# Designing a minibinder against a GNAT family N-acetyltransferase

The target was a GNAT family N-acetyltransferase from Colwelliaceae.

Target sequence: MAQSIDSERFILKELTPKDASLVYLSWLNNQDTAKYIEHCQQELTELADYIEINYQNPNCLFLGIFTQEQKLHIGNIKYESMNNHPTVATMGILIGDTNWHGKGVAGEVLQASFPLVRENLKANVINLGVEKSNIPAIKAYEKVGFKVKTNGYYQFDDDAIEMIITI

Starting minibinder: MAFRLSPEVARQVERIQSAAFRELRRRQGNRPLRKSDYPEFKKIALDKAAEAGLEGQLRAAMSDGSPRGSDLLAQAFLRELKRQ

The two are predicted to dock like this:
Amino acid sequence: MAQSIDSERFILKELTPKDASLVYLSWLNNQDTAKYIEHCQQELTELADYIEINYQNPNCLFLGIFTQEQKLHIGNIKYESMNNHPTVATMGILIGDTNWHGKGVAGEVLQASFPLVRENLKANVINLGVEKSNIPAIKAYEKVGFKVKTNGYYQFDDDAIEMIITI
Amino acid sequence: MAFRLSPEVARQVERIQSAAFRELRRRQGNRPLRKSDYPEFKKIALDKAAEAGLEGQLRAAMSDGSPRGSDLLAQAFLRELKRQ
């Protein structure tokens, strides 16, 4: 059964293949809203398959971010356990709906998701990579409690840093 | 965040993907792949990436999204599955 948890403004819900949509697909194709997206059944099938293989992966927690009032899907947050450090989960986030950029979404959903990361992945450390030039993201992660980690779990390109939090 | 792999790292990742498919098929007796095989494929590929010092770059490039995005291992797996 798909897991979920609420934040103040959002529902974080484990994605299932039924969540494949033209709106979600539009974020991946870097296109305008569904207004310009042709009916692409093949691409929707591929998106559903992508969601399914991640749903079937016990080392992956793949959550959609939905608004509480209209249940609009605005982005995803994804955690995956690290092979050689199973209590460490690597985070990636995509806020696909540009109307929600710059509104503190990442910090809110990160904090709300921590109980699921602990319970579903048995993880107590979250790491992420972020470009050094992305100062707004770095500051947002610092506000949540992430700290820059030197000599961490991963070696990133010179343009990126690793940040971690113990939860 | 989307990270771009250098051409050299991208070639190493392609070789890792190929090696991971060979190992997976060896473990399974070359039966057709199923969607449920993805976690084992991914684990093999990420273990090989870690041995090569590339796990961080590969994981940073594996953002959410479709097989058309930066999730190179999911892309490779789904394409192989479709070819069967």

All structures and outcomes described here were computed, and none was checked by experiment.

## The binder's N-terminal loop and scattered contacts

F3->A seemed to leave predicted affinity intact. F3, in the binder's N-terminal loop, had rested against target G129, V130, E131 and A160, whereas alanine made no lasting contact. The ring apparently contributed little, a reminder that a visible contact need not be an important one. The parent sequence, meaning the best design so far, stayed as it was.

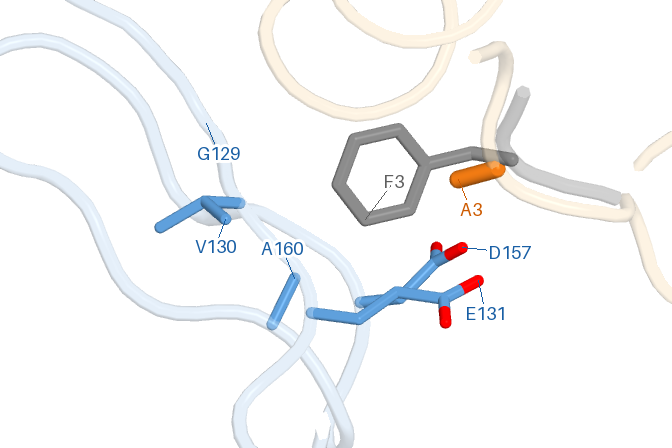
F3->A is shown near target G129, V130, E131, D157 and A160, with the old side chain gray, the new one orange and the target's residues blue. Here and below, any dashes link polar atoms that lie close in one sampled model; the discussion ignores those that don't recur across predictions.

With D47->A/S66->D engineered into the binder, the target was predicted to find it an unchanged partner. In binder helix 2, D47 had hydrogen-bonded to target N83, which alanine only grazed. Binder loop residue S66 had leaned on target L28, while aspartate just brushed L28 and Y50. Neither original contact looked essential, although the swaps were not tested separately. The pair was not kept.

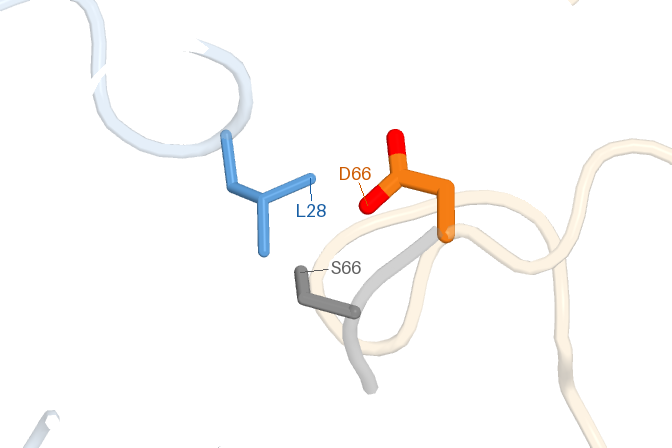
S66->D is shown beside target L28, with the old binder laid onto the new pose.

Predicted affinity after Q57->R stood above that of the parent sequence. Q57, in binder helix 3, had hardly reached target Q155 and D157. Arginine formed a salt bridge with D157, so its length and positive charge probably turned a near miss into a useful interaction. This mutant became the parent sequence.

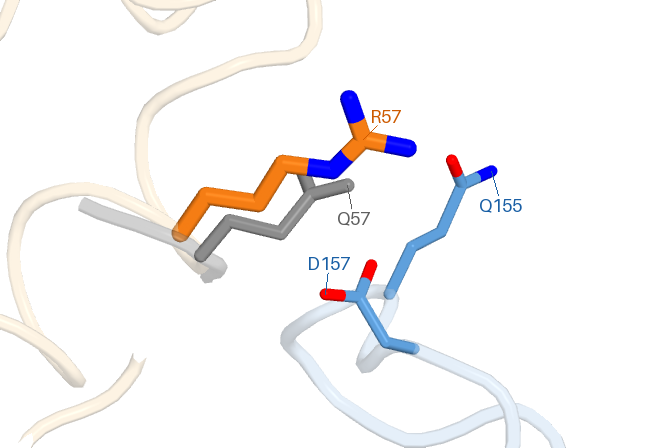
Q57->R is shown with target Q155 and D157.

## Helix 2 and the target's acidic helix

The complex formed by the target and the binder bearing K35->F was modelled as looser than with the parent sequence. Binder K35 had lain against target D49, E52 and I53, forming salt bridges with the acidic residues. Phenylalanine touched the same patch but could not pair with its charges. Hydrogen bonds from binder S36 to target Q56 and from binder R59 to target N83 also disappeared. A bulky nonpolar ring was probably a poor neighbour for carboxylates, and the swap was dropped.

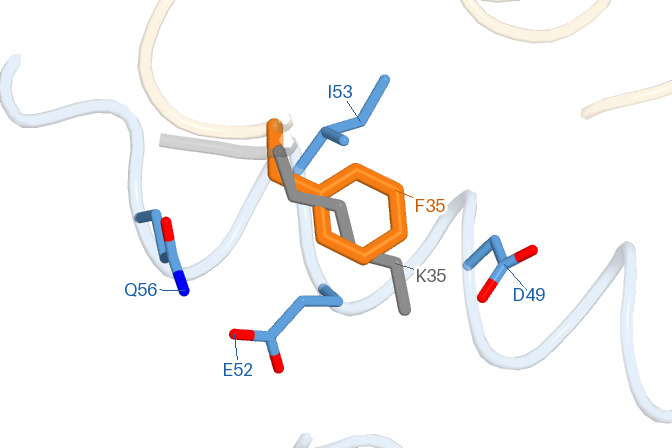
K35->F is shown with target D49, E52, I53 and Q56.

K35->Q/K42->E appeared to make no real difference to predicted affinity. Glutamine at binder position 35 retained contact only with target I53. Further along helix 2, K42 had formed a salt bridge with target E80 while sitting near the like-charged target K78. Glutamate instead hydrogen-bonded to target N57 and sat near the like-charged E80. The same S36 and R59 hydrogen bonds were lost, as was the contact of binder P67 with target Y50.

Lost salt bridges alone therefore might not explain the phenylalanine result. A polar residue may have been easier to accommodate at position 35, or the swap at 42 may have compensated. The parent sequence was retained.

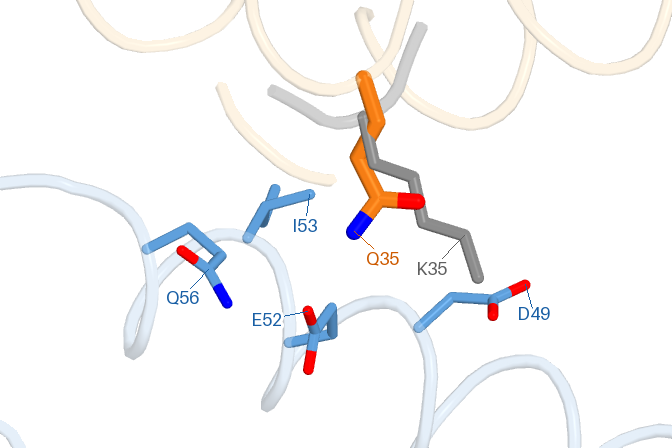
K35->Q is shown with target D49, E52, I53 and Q56.

## The end of helix 3 and the adjoining loop

Given S63->G, the binder was expected to be neither a tighter nor a looser partner for the target. S63, in binder helix 3, had only skimmed target K78, M91, G92 and I93. Glycine made a backbone hydrogen bond to target Y50. Binder R59 and M62 gained contact with target M82 and K78 respectively, while binder P67 left target L28. These small rearrangements seemed to cancel, and the swap was not carried forward.

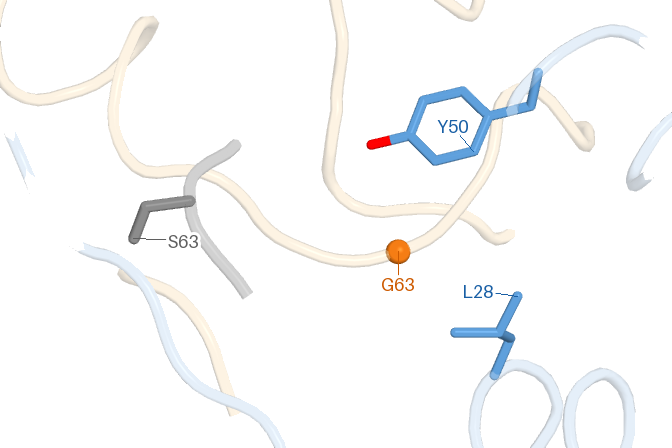
S63->G is shown with target L28 and Y50, with the old binder laid onto the new pose.

After G65->H, computed affinity rose above that of the parent sequence. Glycine in this binder loop had offered only a backbone hydrogen bond to target Y24. Histidine settled against target K78 and hydrogen-bonded to the backbone of target G92. Its ring is both flat and polar, so it plausibly filled vacant space beside the target's strands while satisfying a backbone group.

Elsewhere, binder L46 gained contact with target N83 and binder A60 with target Y154. Binder K42 moved away from the like-charged target K78, binder K43 lost its backbone hydrogen bond to N83, and binder E55 left Y154. The mutant became the parent sequence, now carrying R57 and H65.

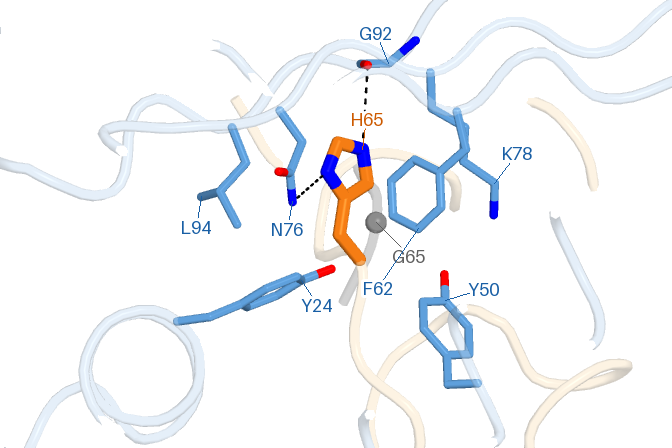
G65->H is shown with target Y24, Y50, F62, N76, K78, G92 and L94.

## Around target Y50, Q56 and Y154

With the binder bearing S6->Y/A74->R, the complex was predicted to be far looser than with the parent sequence. S6, in the binder's N-terminal loop, had made no stable contact, while A74 in helix 4 had sat against target Y50. The mutant could not be placed reliably on the target, so its new contacts were unknown. Arginine may have been too large for the space beside Y50, but a role for the tyrosine at position 6 could not be excluded. Both swaps were discarded.

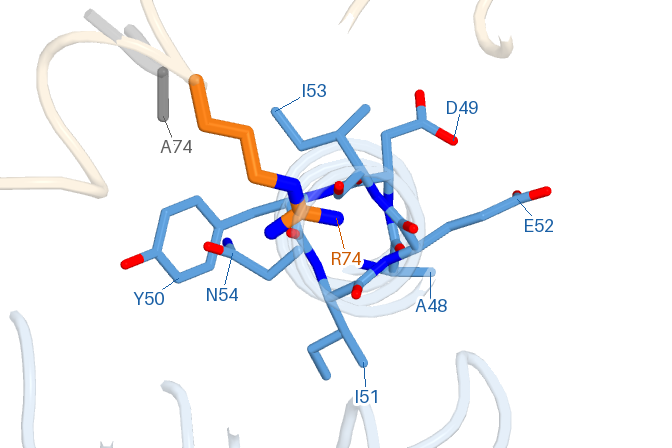
A74->R is shown with target A48, D49, Y50, I51, E52, I53 and N54, with the mutant laid onto the earlier design's pose.

S36->Y seemed to diminish predicted affinity. At this position in binder helix 2, serine and tyrosine alike made only glancing contact with target Q56. The contacts did not explain the decline, and serine was retained.

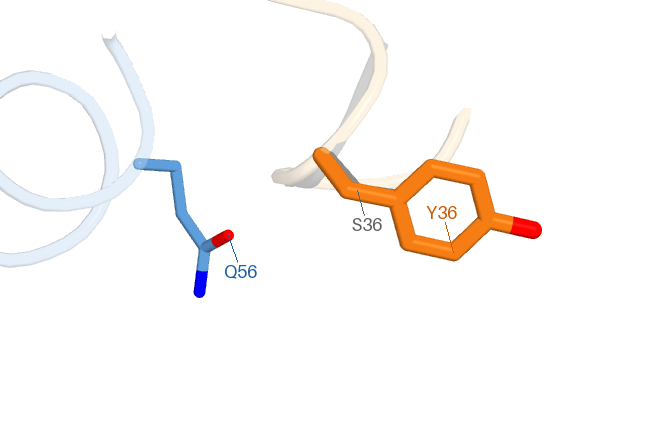
S36->Y is shown beside target Q56.

Once E55->F was built into the binder, the target was predicted to find it a much looser partner. E55, in binder helix 3, had only brushed target N83, and phenylalanine found no steady partner. The binder shifted on the target: its A60 left target Y154, and its D71 lost both its packing against target Y50 and its salt bridge with target K78. The cost probably came from this wider displacement, whose cause the local contacts did not reveal. The swap was rejected.

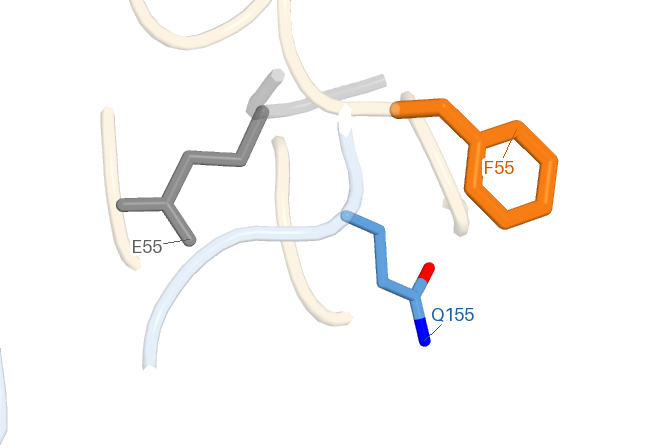
E55->F is shown near target Q155, with the old binder laid onto the new pose.

Modelled affinity after D71->R stood far below that of the parent sequence. D71, in the binder loop before helix 4, had nestled against target Y50, hydrogen-bonded to it and formed a salt bridge with target K78. Arginine kept only the packing against Y50. Reversing the charge beside a lysine likely replaced attraction with repulsion.

The binder again shifted. Its K35 lost packing against target D49 and E52, and its P39 left target P58. Binder K43 and E55 regained their contacts with target N83 and Y154, while binder K42 returned to the vicinity of K78. Aspartate stayed in the parent sequence.

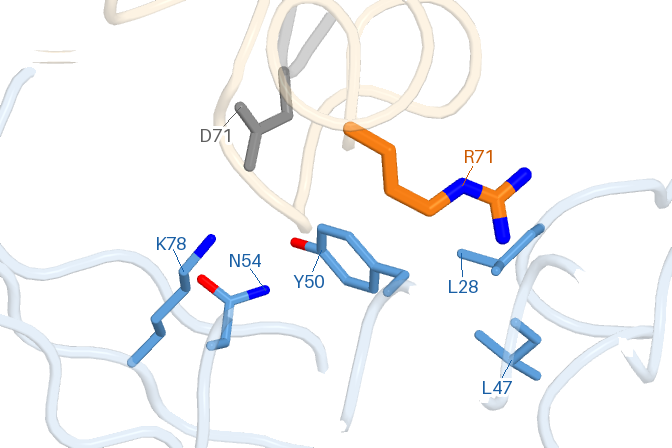
D71->R is shown with target L28, L47, Y50, N54 and K78.

## Helices 2 and 3 and the target's loops

The complex with the binder bearing P39->A/A60->M was computed to be tighter than with the parent sequence. In binder helix 2, P39 had touched target N57 and P58, and alanine kept only N57. In helix 3, A60 had touched target Y154 and F156. Methionine gave up Y154 but reached target G129, V130 and A160 as well as F156. Around target N83, binder K43 regained its backbone hydrogen bond, D47 gained packing and L46 lost it. Binder K42 again lay near target K78.

A long, flexible, nonpolar side chain plausibly suited this largely hydrophobic patch, and replacing proline may have steadied helix 2. Neither swap was tested alone, so the credit belonged to the pair. Both joined R57 and H65 in the parent sequence.

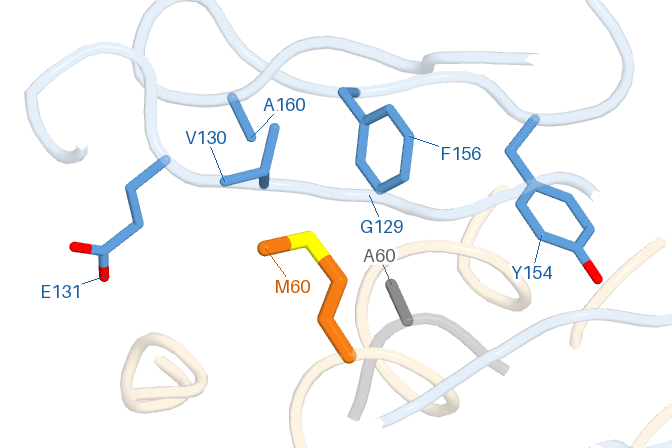
A60->M is shown with target G129, V130, E131, Y154, F156 and A160.

K35->F/K43->R appeared to lower predicted affinity. Phenylalanine at binder position 35 again lay against target D49, E52 and I53 without the lysine's salt bridges. At position 43, also in helix 2, arginine reproduced lysine's packing and backbone hydrogen bond with target N83. The earlier single mutant made F35 the likelier cause, though R43 could have contributed. Neither was kept.

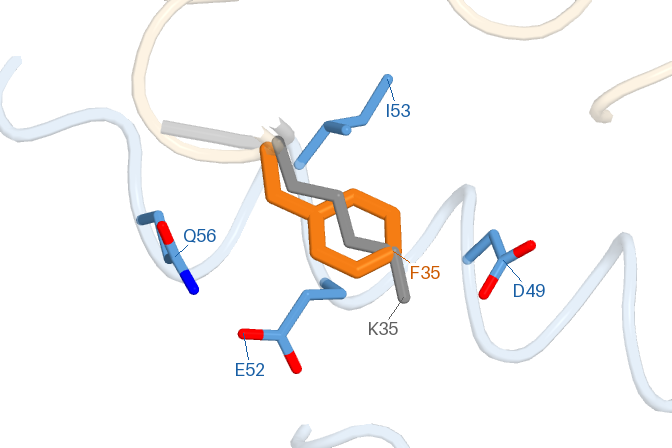
K35->F is shown in this mutant with target D49, E52, I53 and Q56.

With R57->L introduced, the target was expected to find the binder a looser partner. Binder R57 had lain along target D157 and formed a salt bridge with it, whereas leucine scarcely reached target Q155, F156 and D157. Binder H65 also lost its hydrogen bond to the backbone of target G92. Since arginine had outperformed both glutamine and leucine, a long cationic side chain seemed to suit this position, and it was retained.

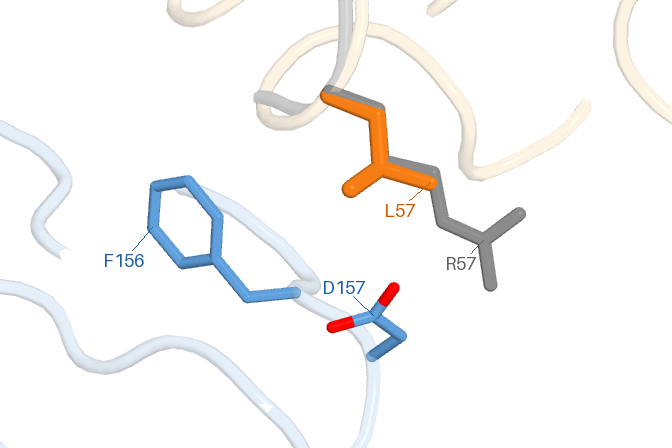
R57->L is shown with target F156 and D157.

Predicted affinity after K43->R/D64->S fell below that of the parent sequence. Arginine at binder position 43 once more preserved the contacts with target N83. D64, in binder helix 3, had lightly touched target L28 and L94, and serine made no lasting contact. Nearby, binder H65 lost a hydrogen bond to target N76 and binder P67 left target E46. D64 may have helped to position the following loop, but R43 had appeared only in mutants predicted to be weaker and could not be cleared. The parent sequence was unchanged.

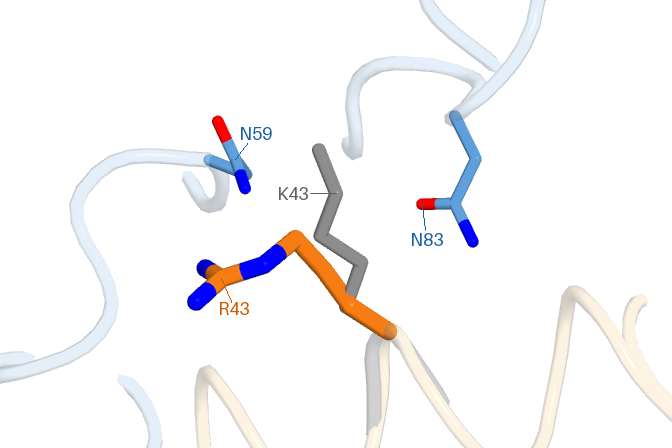
K43->R is shown with target N59 and N83.

For the binder bearing G53->V, the modelled complex was much looser than with the parent sequence. G53, in the binder loop before helix 3, had only grazed target Q155, and valine made no stable contact. The binder moved, bringing its A61 and S63 against target Y154, with a backbone hydrogen bond from S63. Binder F3, D47 and E55 lost their packing against target E131, N83 and Y154 respectively. Glycine can adopt backbone angles that strain a branched residue, so valine may have distorted the turn. The swap was not kept.

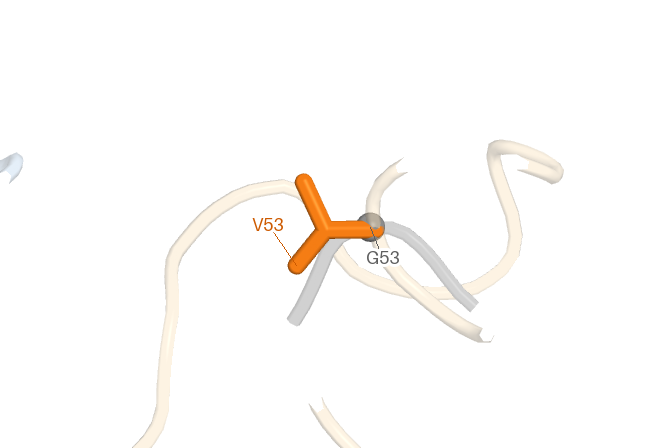
G53->V is shown with the old binder laid onto the new pose and no target residue close enough to be drawn.

## The interface as a whole

The best design carried P39->A/Q57->R/A60->M/G65->H. Its interface was modelled with confidence, and its predicted binding was far better than that of the starting design.

Final sequence: MAFRLSPEVARQVERIQSAAFRELRRRQGNRPLRKSDYAEFKKIALDKAAEAGLEGRLRMAMSDHSPRGSDLLAQAFLRELKRQ

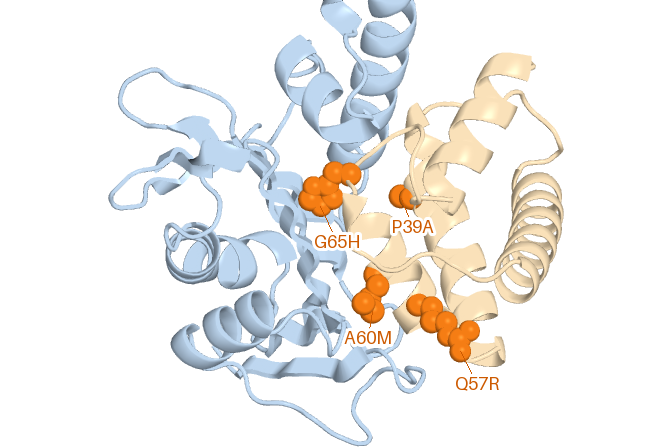
The whole final complex is shown with the target pale blue, the binder pale orange and the side chains that differ from the start as orange spheres.

The predictions favored a binder that paired with the target's charges and filled space beside its strands. The clearest preferences were for an acidic residue at binder position 71, facing target Y50 and K78, and arginine at 57, reaching target D157. Histidine was favored at 65, where in the final model it touched target F62, N76, K78, I93 and L94 and hydrogen-bonded to Y24, N76 and G92. Methionine at 60, against target G129, V130, F156 and A160, was favored together with alanine at 39. Position 35 suited lysine, or perhaps another polar residue, beside target D49 and E52. Binder R59, paired with target E80, and L78, against target D49, Y50 and I53, also formed part of the interface but were never varied.

The predictions argued against a positive charge at binder position 71, leucine at 57, aromatic swaps at 35, 36 and 55, and valine in place of the loop glycine at 53. Less certainly, because the swaps came in pairs, they favored keeping position 74 small and leaving S6, K43 and D64 alone. Positions 3, 47, 63 and 66 tolerated the swaps tried. Even where a binder residue hardly touched the target, as at 53 and 55, a bulky nonpolar replacement could be predicted to displace the binder.